Client: The target is a DUF4258 domain-containing protein from Thermofilum adornatum, and the binder is an antibody Fv.

Target: MGYKIRLTKHAMERMALRAISLSELELALSGDPSYRDKTGAEIYVKKLKDYSLIVIVNKIDDILKVITVYKARKVDKLIRNKLRKGLWEKLK

Starting design: VH: EVQLQQSGPELVKPGASVKMSCKASGYTFTEYVMHWVKQKPGQGLEWIGYIWASLGLIKYNEKFKGKATLTSDKSSSTAYMELSSLASEDSAVYYCARIDKYSGFDYWGQGTLVTVSA VL: NIMMTQSPSSLAVSAGEKVTMSCKSSQSLLDDDTGITYLAWYQQKPGQSPKLLIYWASTRASGVPDRFTGSGSGTDFTLTISSVQAEDLAVYYCHQFASGHTFGGGTKLEIK

Predicted complex (target, then binder):
């Protein structure tokens, strides 16, 4: 049983601008979150062939409320920087 | 293969409206956003707006609000653009285009020529 | 709103020559966090639809000959054709998609 996915208007507009498909979003959210930010939002990272997807989510009960989504080419560097600056924390 | 087939040229009078189509094939129409771009004869490219059929998301370049209306028909995989209150500055070729997952416009329709003549 | 300025507006060269053309944005197109620069280049031959050449500032689209090179960072970008061929007669456009969508005014390339 999966979660119900809801997109904010901001997330939908980011997906349109960055050409992120609904299938890619669903794929990224099919796994477990890897990090959490200072606000408590959970962060899903999905490595694909030519880039990674990063999805920032507020989880409320059975709903994954997608706050934003973006592509990253240098995802390992991005993650290292976020962790070093204390902006993200790794989830177990 | 991805193809975007646009409707044929239009010759119209000032003040009229025209509705053109862009039929998509070779991919799942609802998975991607359809963009529209204007090109006046001998001039550059100007982004009009986009429609994402499955999300009901529509966004316009401010310059084209009130001029262009974007709609779609998911069952026929067709996007539409209607231009209203036509004037001579609306004479142009209008393209539909799709952004690839690498974020460039990788597929373009052949263009629809609109000529507004008195 | 991000403004895009291309120069020159036109140029003419002999086949085999190297060509460079410039595209400048009013704001940075680089996302430092993601490593992606939101700039593309298009070629439009007479009577044809635009064709994607370069995306993310420097990555060639599929099927684009390696004589086409995109370079630059931040706000200053260059498209280089290392050895111009007759079929390269076209207008070249840059396009930003960091915030909204804006095309440059184009550079018309003619072959002497």
């Amino acid at each position: 049983m999966g979660y119900k996915i809801r997109l904010t208007k901001h997330a939908m507009e980011r997906m349109a601008l960055r050409a992120i498909s609904l299938s890619e979003l669903e794929l990224a959210l099919s796994g477990d979150p890897s990090y959490r930010d200072k606000t408590g939002a959970e962060i899903y990272v999905k490595k694909l062939k030519d880039y990674s997807l990063i999805v920032i989510v507020n989880k409320i009960d059975d709903i994954l409320k997608v706050i934003t989504v973006y592509k990253a080419r240098k995802v390992d560097k991005l993650i290292r920087n976020k962790l070093r600056k204390g902006l993200w924390e790794k989830l177990k | 293969e991805v193809q975007l087939q646009q409707s044929g040229p239009e010759l119209v009078k000032p003040g009229a409206s025209v509705k053109m189509s862009c039929k998509a094939s070779g991919y799942t129409f609802t998975e991607y956003v359809m963009h529209w771009v204007k090109q006046k004869p001998g001039q550059g490219l100007e982004w009009i707006g986009y429609i994402w059929a499955s999300l009901g998301l529509i966004k316009y370049n401010e310059k084209f609000k009130g001029k262009a209306t974007l709609t779609s028909d998911k069952s026929s995989s067709t996007a539409y653009m209607e231009l209203s209150s036509l004037a001579s500055e609306d004479s142009a070729v209008y393209y539909c285009a799709r952004i690839d997952k690498y974020s460039g416009f990788d597929y373009w329709g052949q263009g629809t020529l609109v000529t507004v003549s008195a | 709103n991000i403004m895009m300025t291309q120069s020159p507006s036109s140029l003419a060269v002999s086949a085999g020559e190297k060509v460079t053309m410039s595209c400048k944005s009013s704001q940075s197109l680089l996302d430092d966090d993601t490593g992606i620069t939101y700039l593309a280049w298009y070629q439009q031959k007479p009577g044809q639809s635009p064709k994607l050449l370069i995306y993310w500032a420097s990555t060639r689209a599929s099927g684009v000959p390696d004589r086409f090179t995109g370079s630059g960072s931040g706000t200053d970008f260059t498209l280089t054709i290392s050895s111009v061929q007759a079929e390269d007669l076209a207008v070249y456009y840059c396009h930003q998609f960091a915030s909204g969508h804006t095309f440059g005014g184009g550079t018309k390339l003619e072959i002497k």

Where do they meet?

Consultant: The site spans a largely helical stretch from L7 to S23, a loop at D50 and Y51, and the region from Y70 to K82. Every structure and binding effect here is computed, not measured. Numbering is sequential along each chain; binder residues are marked heavy or light, and unmarked ones are the target's.

Client: Does heavy H35V + heavy I99Y + light G100I make a better binder? Heavy I99 rests against A19, while heavy H35 grazes A16 and light G100 grazes L17.

Consultant: No, a far worse one is predicted. No reliable pose emerges, so contacts cannot tell us which mutation is responsible.

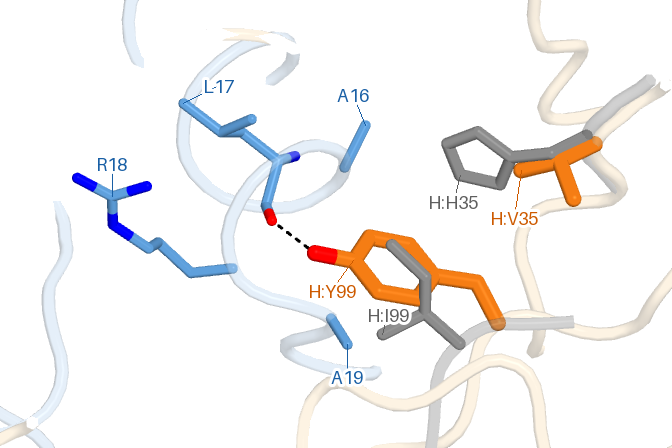
Heavy I99Y + heavy H35V near A16 to A19, with old side chains gray, new ones orange and target residues blue. These views use one predicted model apiece and draw its polar contacts as dashes; the discussion ignores those that don't recur across predictions.

Client: Would heavy E31W + heavy L55F + heavy I99L bind any differently? Heavy E31 hydrogen-bonds to L22 and S23, heavy L55 nestles against L7, M12 and L22, and heavy I99 meets A19.

Consultant: Yes, more weakly in the prediction. The phenylalanine and leucine keep their predecessors' partners, but tryptophan trades hydrogen bonds for packing, possibly a poor exchange for so bulky a residue.

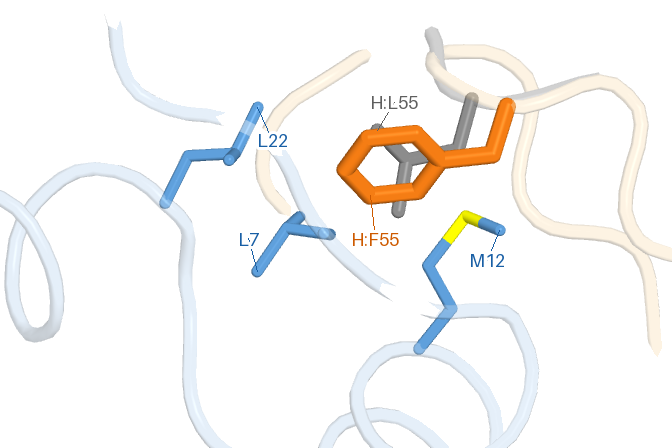
Heavy L55F beside L7, M12 and L22.

Client: Would you expect heavy Y102R + light W56F + light G100P to help? Heavy Y102 hydrogen-bonds to D50 and touches Y51, light W56 lies against Y51 and R73, and light G100 skims L17.

Consultant: No, it is expected to hinder engagement. The D50 bond and both residues' packing against Y51 disappear, as does light D33's salt bridge to K82. Reduced aromatic cover on Y51 may contribute.

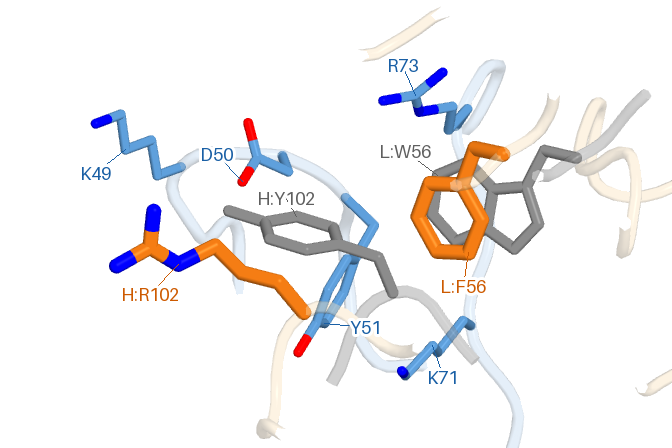
Light W56F + heavy Y102R around D50, Y51 and R73.

Client: Does heavy E31S + heavy L55F + light G100D improve the binder? These positions contact L22 and S23, the hydrophobic patch around M12, and, faintly, L17.

Consultant: No, predicted binding is about the same. Serine drops the hydrogen bonds, phenylalanine keeps the patch, and aspartate hardly reaches L17. Heavy E31's bonds therefore seem dispensable, at least in this combination.

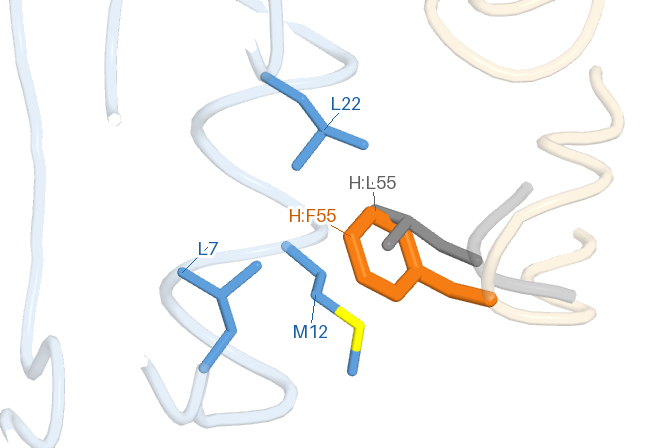
Heavy L55F with L7, M12 and L22.

Client: Would heavy K101W change binding? The lysine's backbone hydrogen-bonds to K71.

Consultant: Yes, it is modelled as weaker. Tryptophan settles against A19 and loses the K71 bond, while heavy I99 loses its packing with A19 and heavy Y102 with D50. The large ring probably displaces its neighbours.

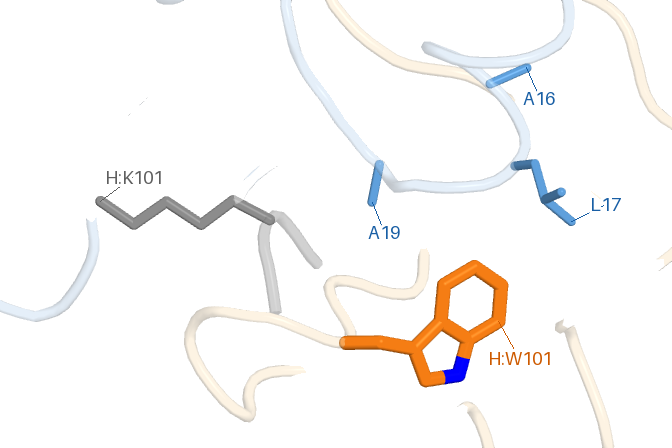
Heavy K101W near A16, L17 and A19, with the old binder laid onto the new pose.

Client: Should heavy Y32G + light A98Y + light S99E help engagement? Heavy Y32 brushes S21, light A98 bonds to R18 through its backbone, and light S99 brushes L17.

Consultant: Yes, it is predicted to help, and this variant replaces the start as the working design. Light E99 forms a salt bridge with R14, light Y98 retains the backbone bond, and heavy G32 has no lasting contact, though neighbouring heavy E31 gains a backbone bond with L22. The charge pair is a plausible cause, but no mutation is isolated.

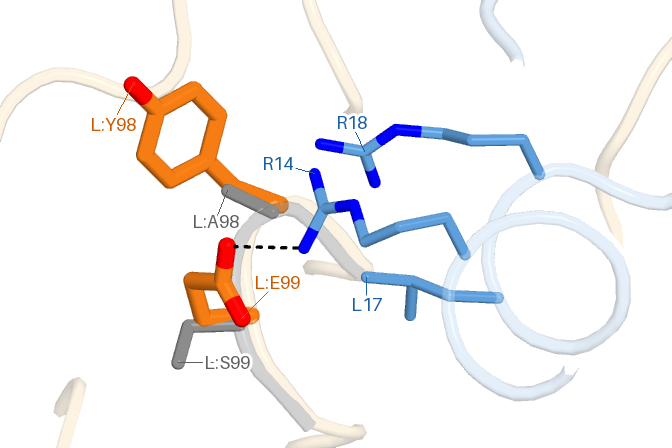
Light A98Y + light S99E beside R14, L17 and R18.

Client: Does heavy E31W + heavy Y102R + light Y98F make that a better binder? The current residues hydrogen-bond to L22 and S23, to D50, and to R18, respectively.

Consultant: No, a worse one, by prediction. Light F98 preserves the backbone bond, but neither new heavy residue holds a steady contact, which likely explains the decline.

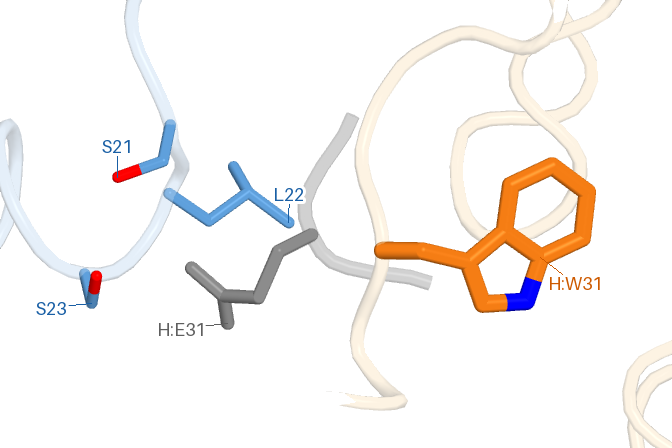
Heavy E31W near S21, L22 and S23.

Client: Would light G100L bind differently from the working design? The glycine only skims L17.

Consultant: No, computed binding is essentially unchanged. Leucine also just skims L17, so its hydrophobic bulk apparently finds little to bury.

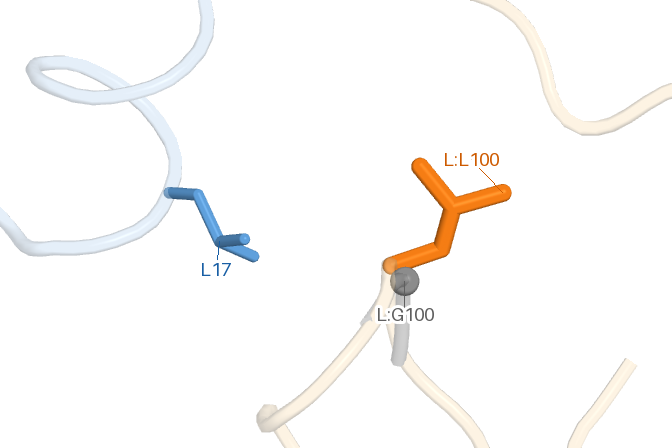
Light G100L beside L17.

Client: Would you expect heavy E31A + heavy Y102F + heavy S103V to help? The first two positions hydrogen-bond to L22, S23 and D50; heavy S103 lightly touches R18 and K71.

Consultant: No, predicted engagement suffers greatly. Those hydrogen bonds vanish, heavy F102 lies against R18, Y51 and K71, and valine finds no steady partner. Since serine is tolerated at heavy 31, I suspect the missing tyrosine hydroxyl or the valine.

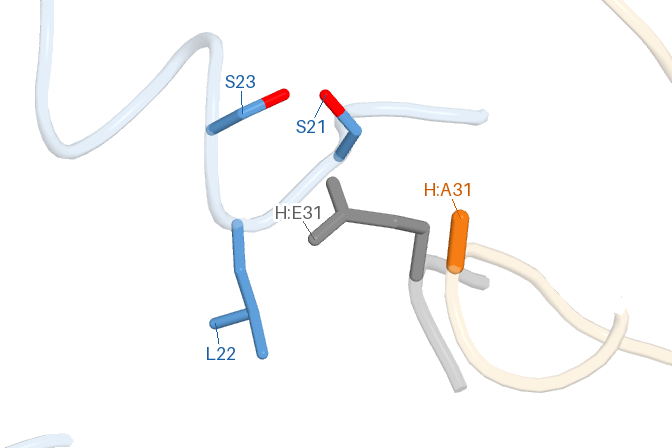
Heavy E31A near S21, L22 and S23.

Client: Does heavy W52M + heavy L57F + heavy K101N improve things? Heavy W52 covers M15, A16 and L22, heavy L57 meets M12 and E13, and heavy K101 has its backbone bond to K71.

Consultant: No, the predicted binder is far worse. Methionine loses L22, and phenylalanine exchanges M12 for K9, while asparagine keeps the K71 bond. Poorer coverage of the hydrophobic patch is a likely reason.

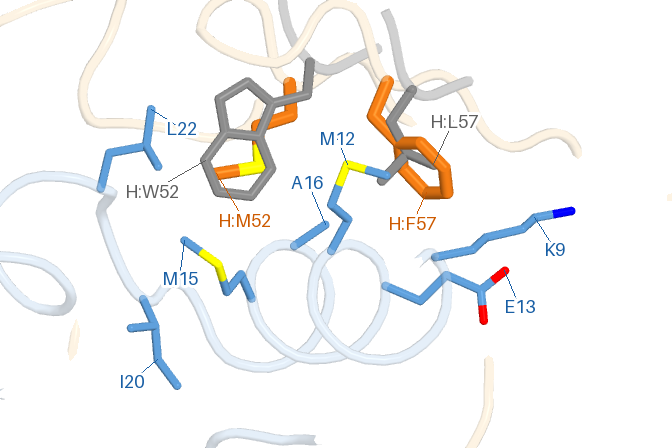
Heavy W52M + heavy L57F among K9, M12, M15, A16 and L22.

Client: Would heavy Y102R + light Y38D + light Y98F alter binding? Heavy Y102 hydrogen-bonds to D50, light Y38 both bonds to and leans on R18, and light Y98's backbone also bonds to R18.

Consultant: Yes, weaker binding is predicted, even though heavy R102 forms a salt bridge with D50, light D38 forms one with R18, and the backbone bond survives. Charges are costly to strip of water and may not replace the tyrosines' fit.

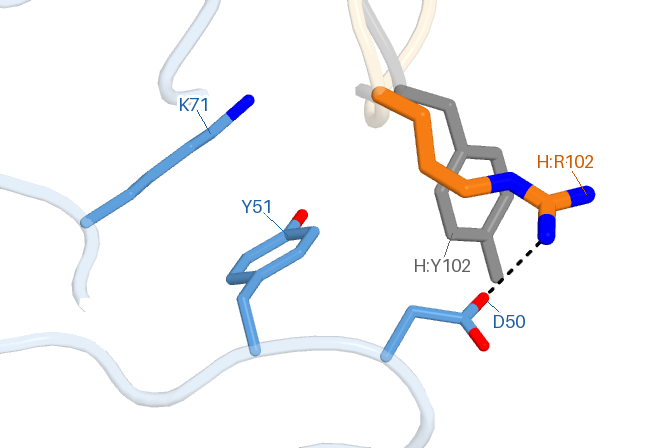
Heavy Y102R beside D50, Y51 and K71.

Client: Should light G35E help? The glycine has only glancing contact with R73 and K74.

Consultant: No, modelled engagement seems unaffected, so the glycine stays. Glutamate pairs with K74 and K77, but bridges to flexible, probably solvated lysines may be worth little.

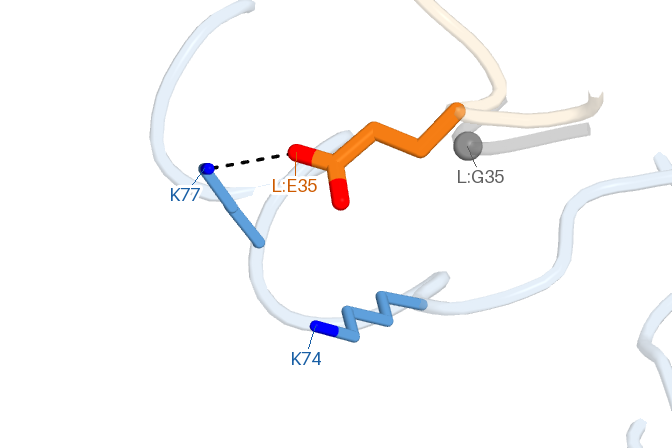
Light G35E with K74 and K77.

Client: Does heavy I99Q make a better binder? The isoleucine sits against A19.

Consultant: Yes, the prediction improves, and the mutation joins the working design. Glutamine keeps the A19 contact and hydrogen-bonds to the backbone of A16, while heavy S103 gains a bond to that of L17. An amide probably suits this spot because backbone carbonyls at a helix end lack their usual partners.

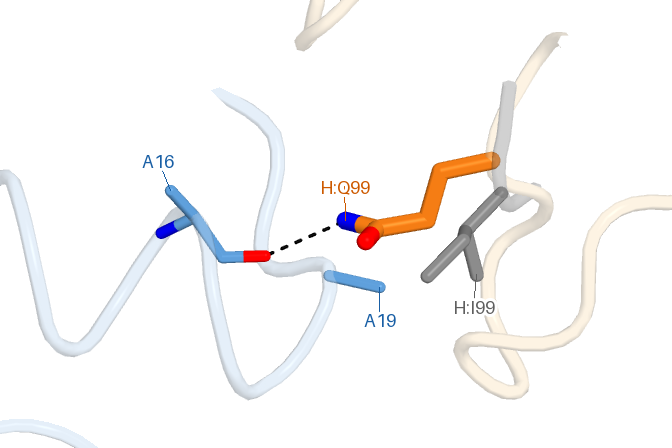
Heavy I99Q beside A16 and A19.

Client: Would heavy K101R + heavy S103W + light I36Q bind differently? Heavy K101 contacts Y51 and K71, heavy S103 bonds to L17, and light I36 lies along K71, A72 and R73.

Consultant: Yes, far more weakly in the prediction. Arginine preserves its contacts, and tryptophan gives up L17 for R18, A19 and K71. Light Q36 scarcely reaches the target, and light T34 loses its backbone bonds with R73 and K74, suggesting that this light-chain loop loosens.

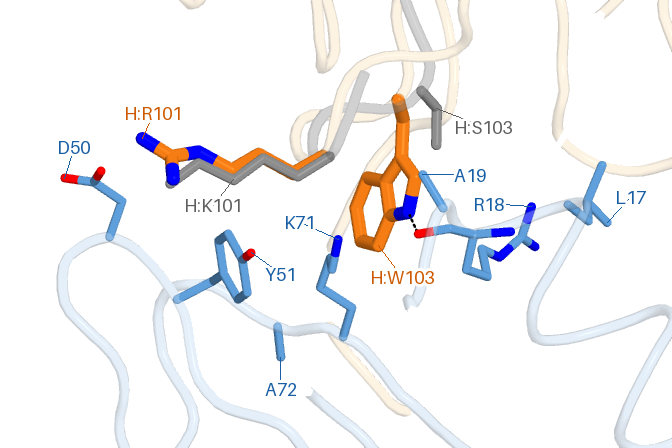
Heavy K101R + heavy S103W among R18, A19, Y51 and K71.

Client: Would you expect heavy Y50N + light G35R + light Y38F to help? Heavy Y50 presses on A16, light G35 grazes R73, and light Y38 holds R18.

Consultant: No, it is predicted to hinder engagement severely, leaving no trustworthy pose to interpret. Removing a ring and a hydroxyl while adding positive charge near basic residues could each hurt, but that is conjecture.

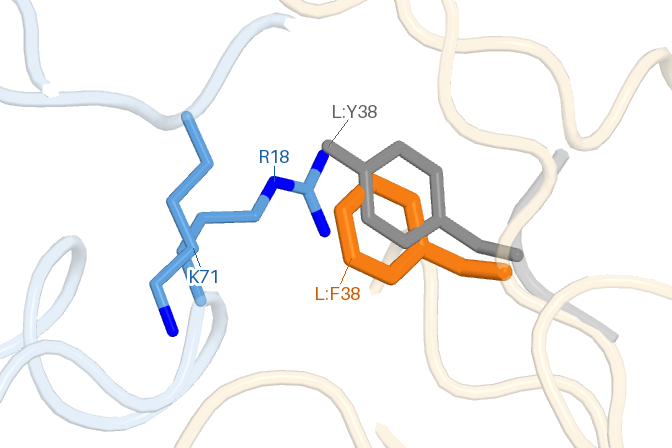
Light Y38F near R18 and K71, with the variant laid onto the earlier design's pose.

Client: Does heavy S54L improve the binder? The serine just brushes L22.

Consultant: No, it is computed to be about the same. Leucine gains packing against L22, but heavy W52 loses it and heavy E31 loses its S23 bonds, so the changes may cancel.

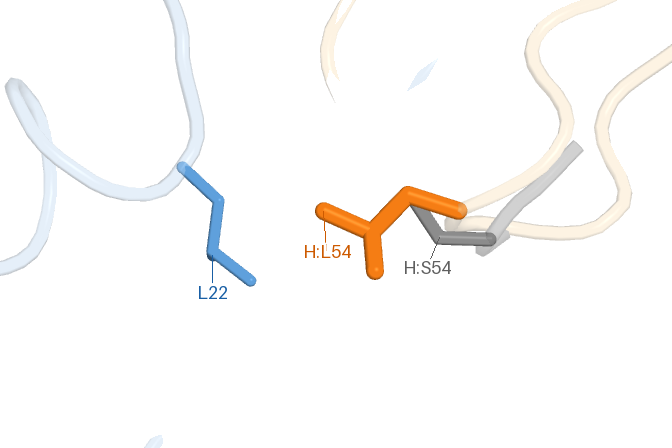
Heavy S54L beside L22.

Client: Would light D33E + light T34V + light T59D change binding? Light D33 pairs with K82, light T34 lies along Y70 to A72 with backbone bonds to R73 and K74, and light T59 currently has no stable contact.

Consultant: Yes, stronger binding is predicted, and all three enter the working design. Light E33 keeps the K82 bridge and reaches L78, light V34 retains Y70, A72 and the R73 backbone bond, and light D59 gains a salt bridge with R73. Added reach and charge pairing may outweigh some lost light I36 packing, though the contributions cannot be separated.

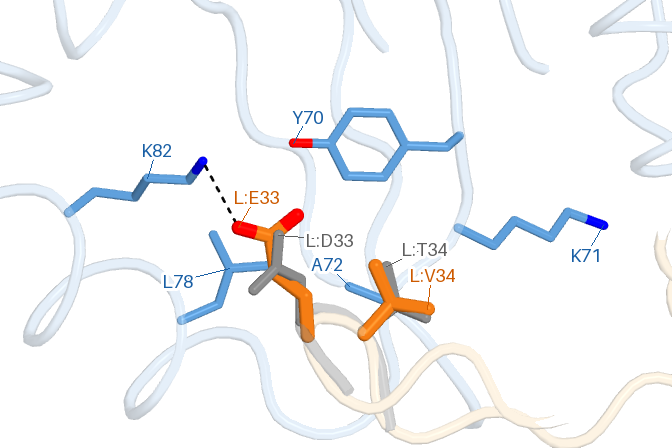
Light T34V + light D33E near Y70, A72, L78 and K82.

Client: Should heavy K101E help engagement? The lysine leans on Y51 and bonds to K71 through its backbone.

Consultant: No, predicted engagement hardly changes, so lysine stays. Glutamate makes the same contacts, suggesting that charge matters little here.

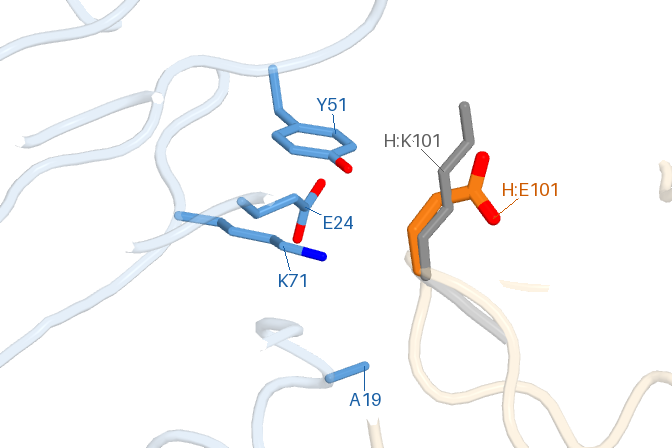
Heavy K101E near A19, E24, Y51 and K71.

Client: Which design comes out best overall?

Consultant: The one carrying heavy Y32G + heavy I99Q + light D33E + light T34V + light T59D + light A98Y + light S99E. It is predicted to bind far better than the start, with a confidently modelled interface.

Final design: VH: EVQLQQSGPELVKPGASVKMSCKASGYTFTEGVMHWVKQKPGQGLEWIGYIWASLGLIKYNEKFKGKATLTSDKSSSTAYMELSSLASEDSAVYYCARQDKYSGFDYWGQGTLVTVSA VL: NIMMTQSPSSLAVSAGEKVTMSCKSSQSLLDDEVGITYLAWYQQKPGQSPKLLIYWASDRASGVPDRFTGSGSGTDFTLTISSVQAEDLAVYYCHQFYEGHTFGGGTKLEIK

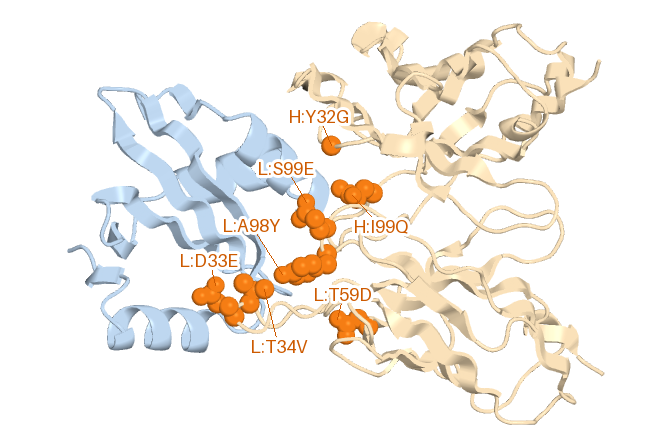
The whole final complex, with the target pale blue, the binder pale orange and side chains that differ from the start as orange spheres.

Client: What does this target want from a binder?

Consultant: The predictions favor hydrophobic cover over L7, M12, M15, A16 and L22, supplied by heavy V33, heavy Y50, heavy W52, heavy L55 and heavy L57. At the helix end they favor glutamine at heavy 99, the only gain traced to a single mutation, with a small polar residue at heavy 103. They also favor keeping heavy Y102 at D50, light W56 at Y51 and light Y38 at R18, plus compact, branched side chains at light 34 and light 36 along the strand. Acids at light 33, light 59 and light 99 complement K82, R73 and R14, although that evidence comes from grouped mutations.

They disfavor tryptophan at heavy 101 and, within combinations, tryptophan at heavy 31 or heavy 103 and replacement of those contacting aromatics. An extra contact is not enough: the salt bridges from light 35 and the packing from heavy 54 bring no predicted gain. The favored designs add well-placed polar partners while preserving the aromatic and hydrophobic core of the interface.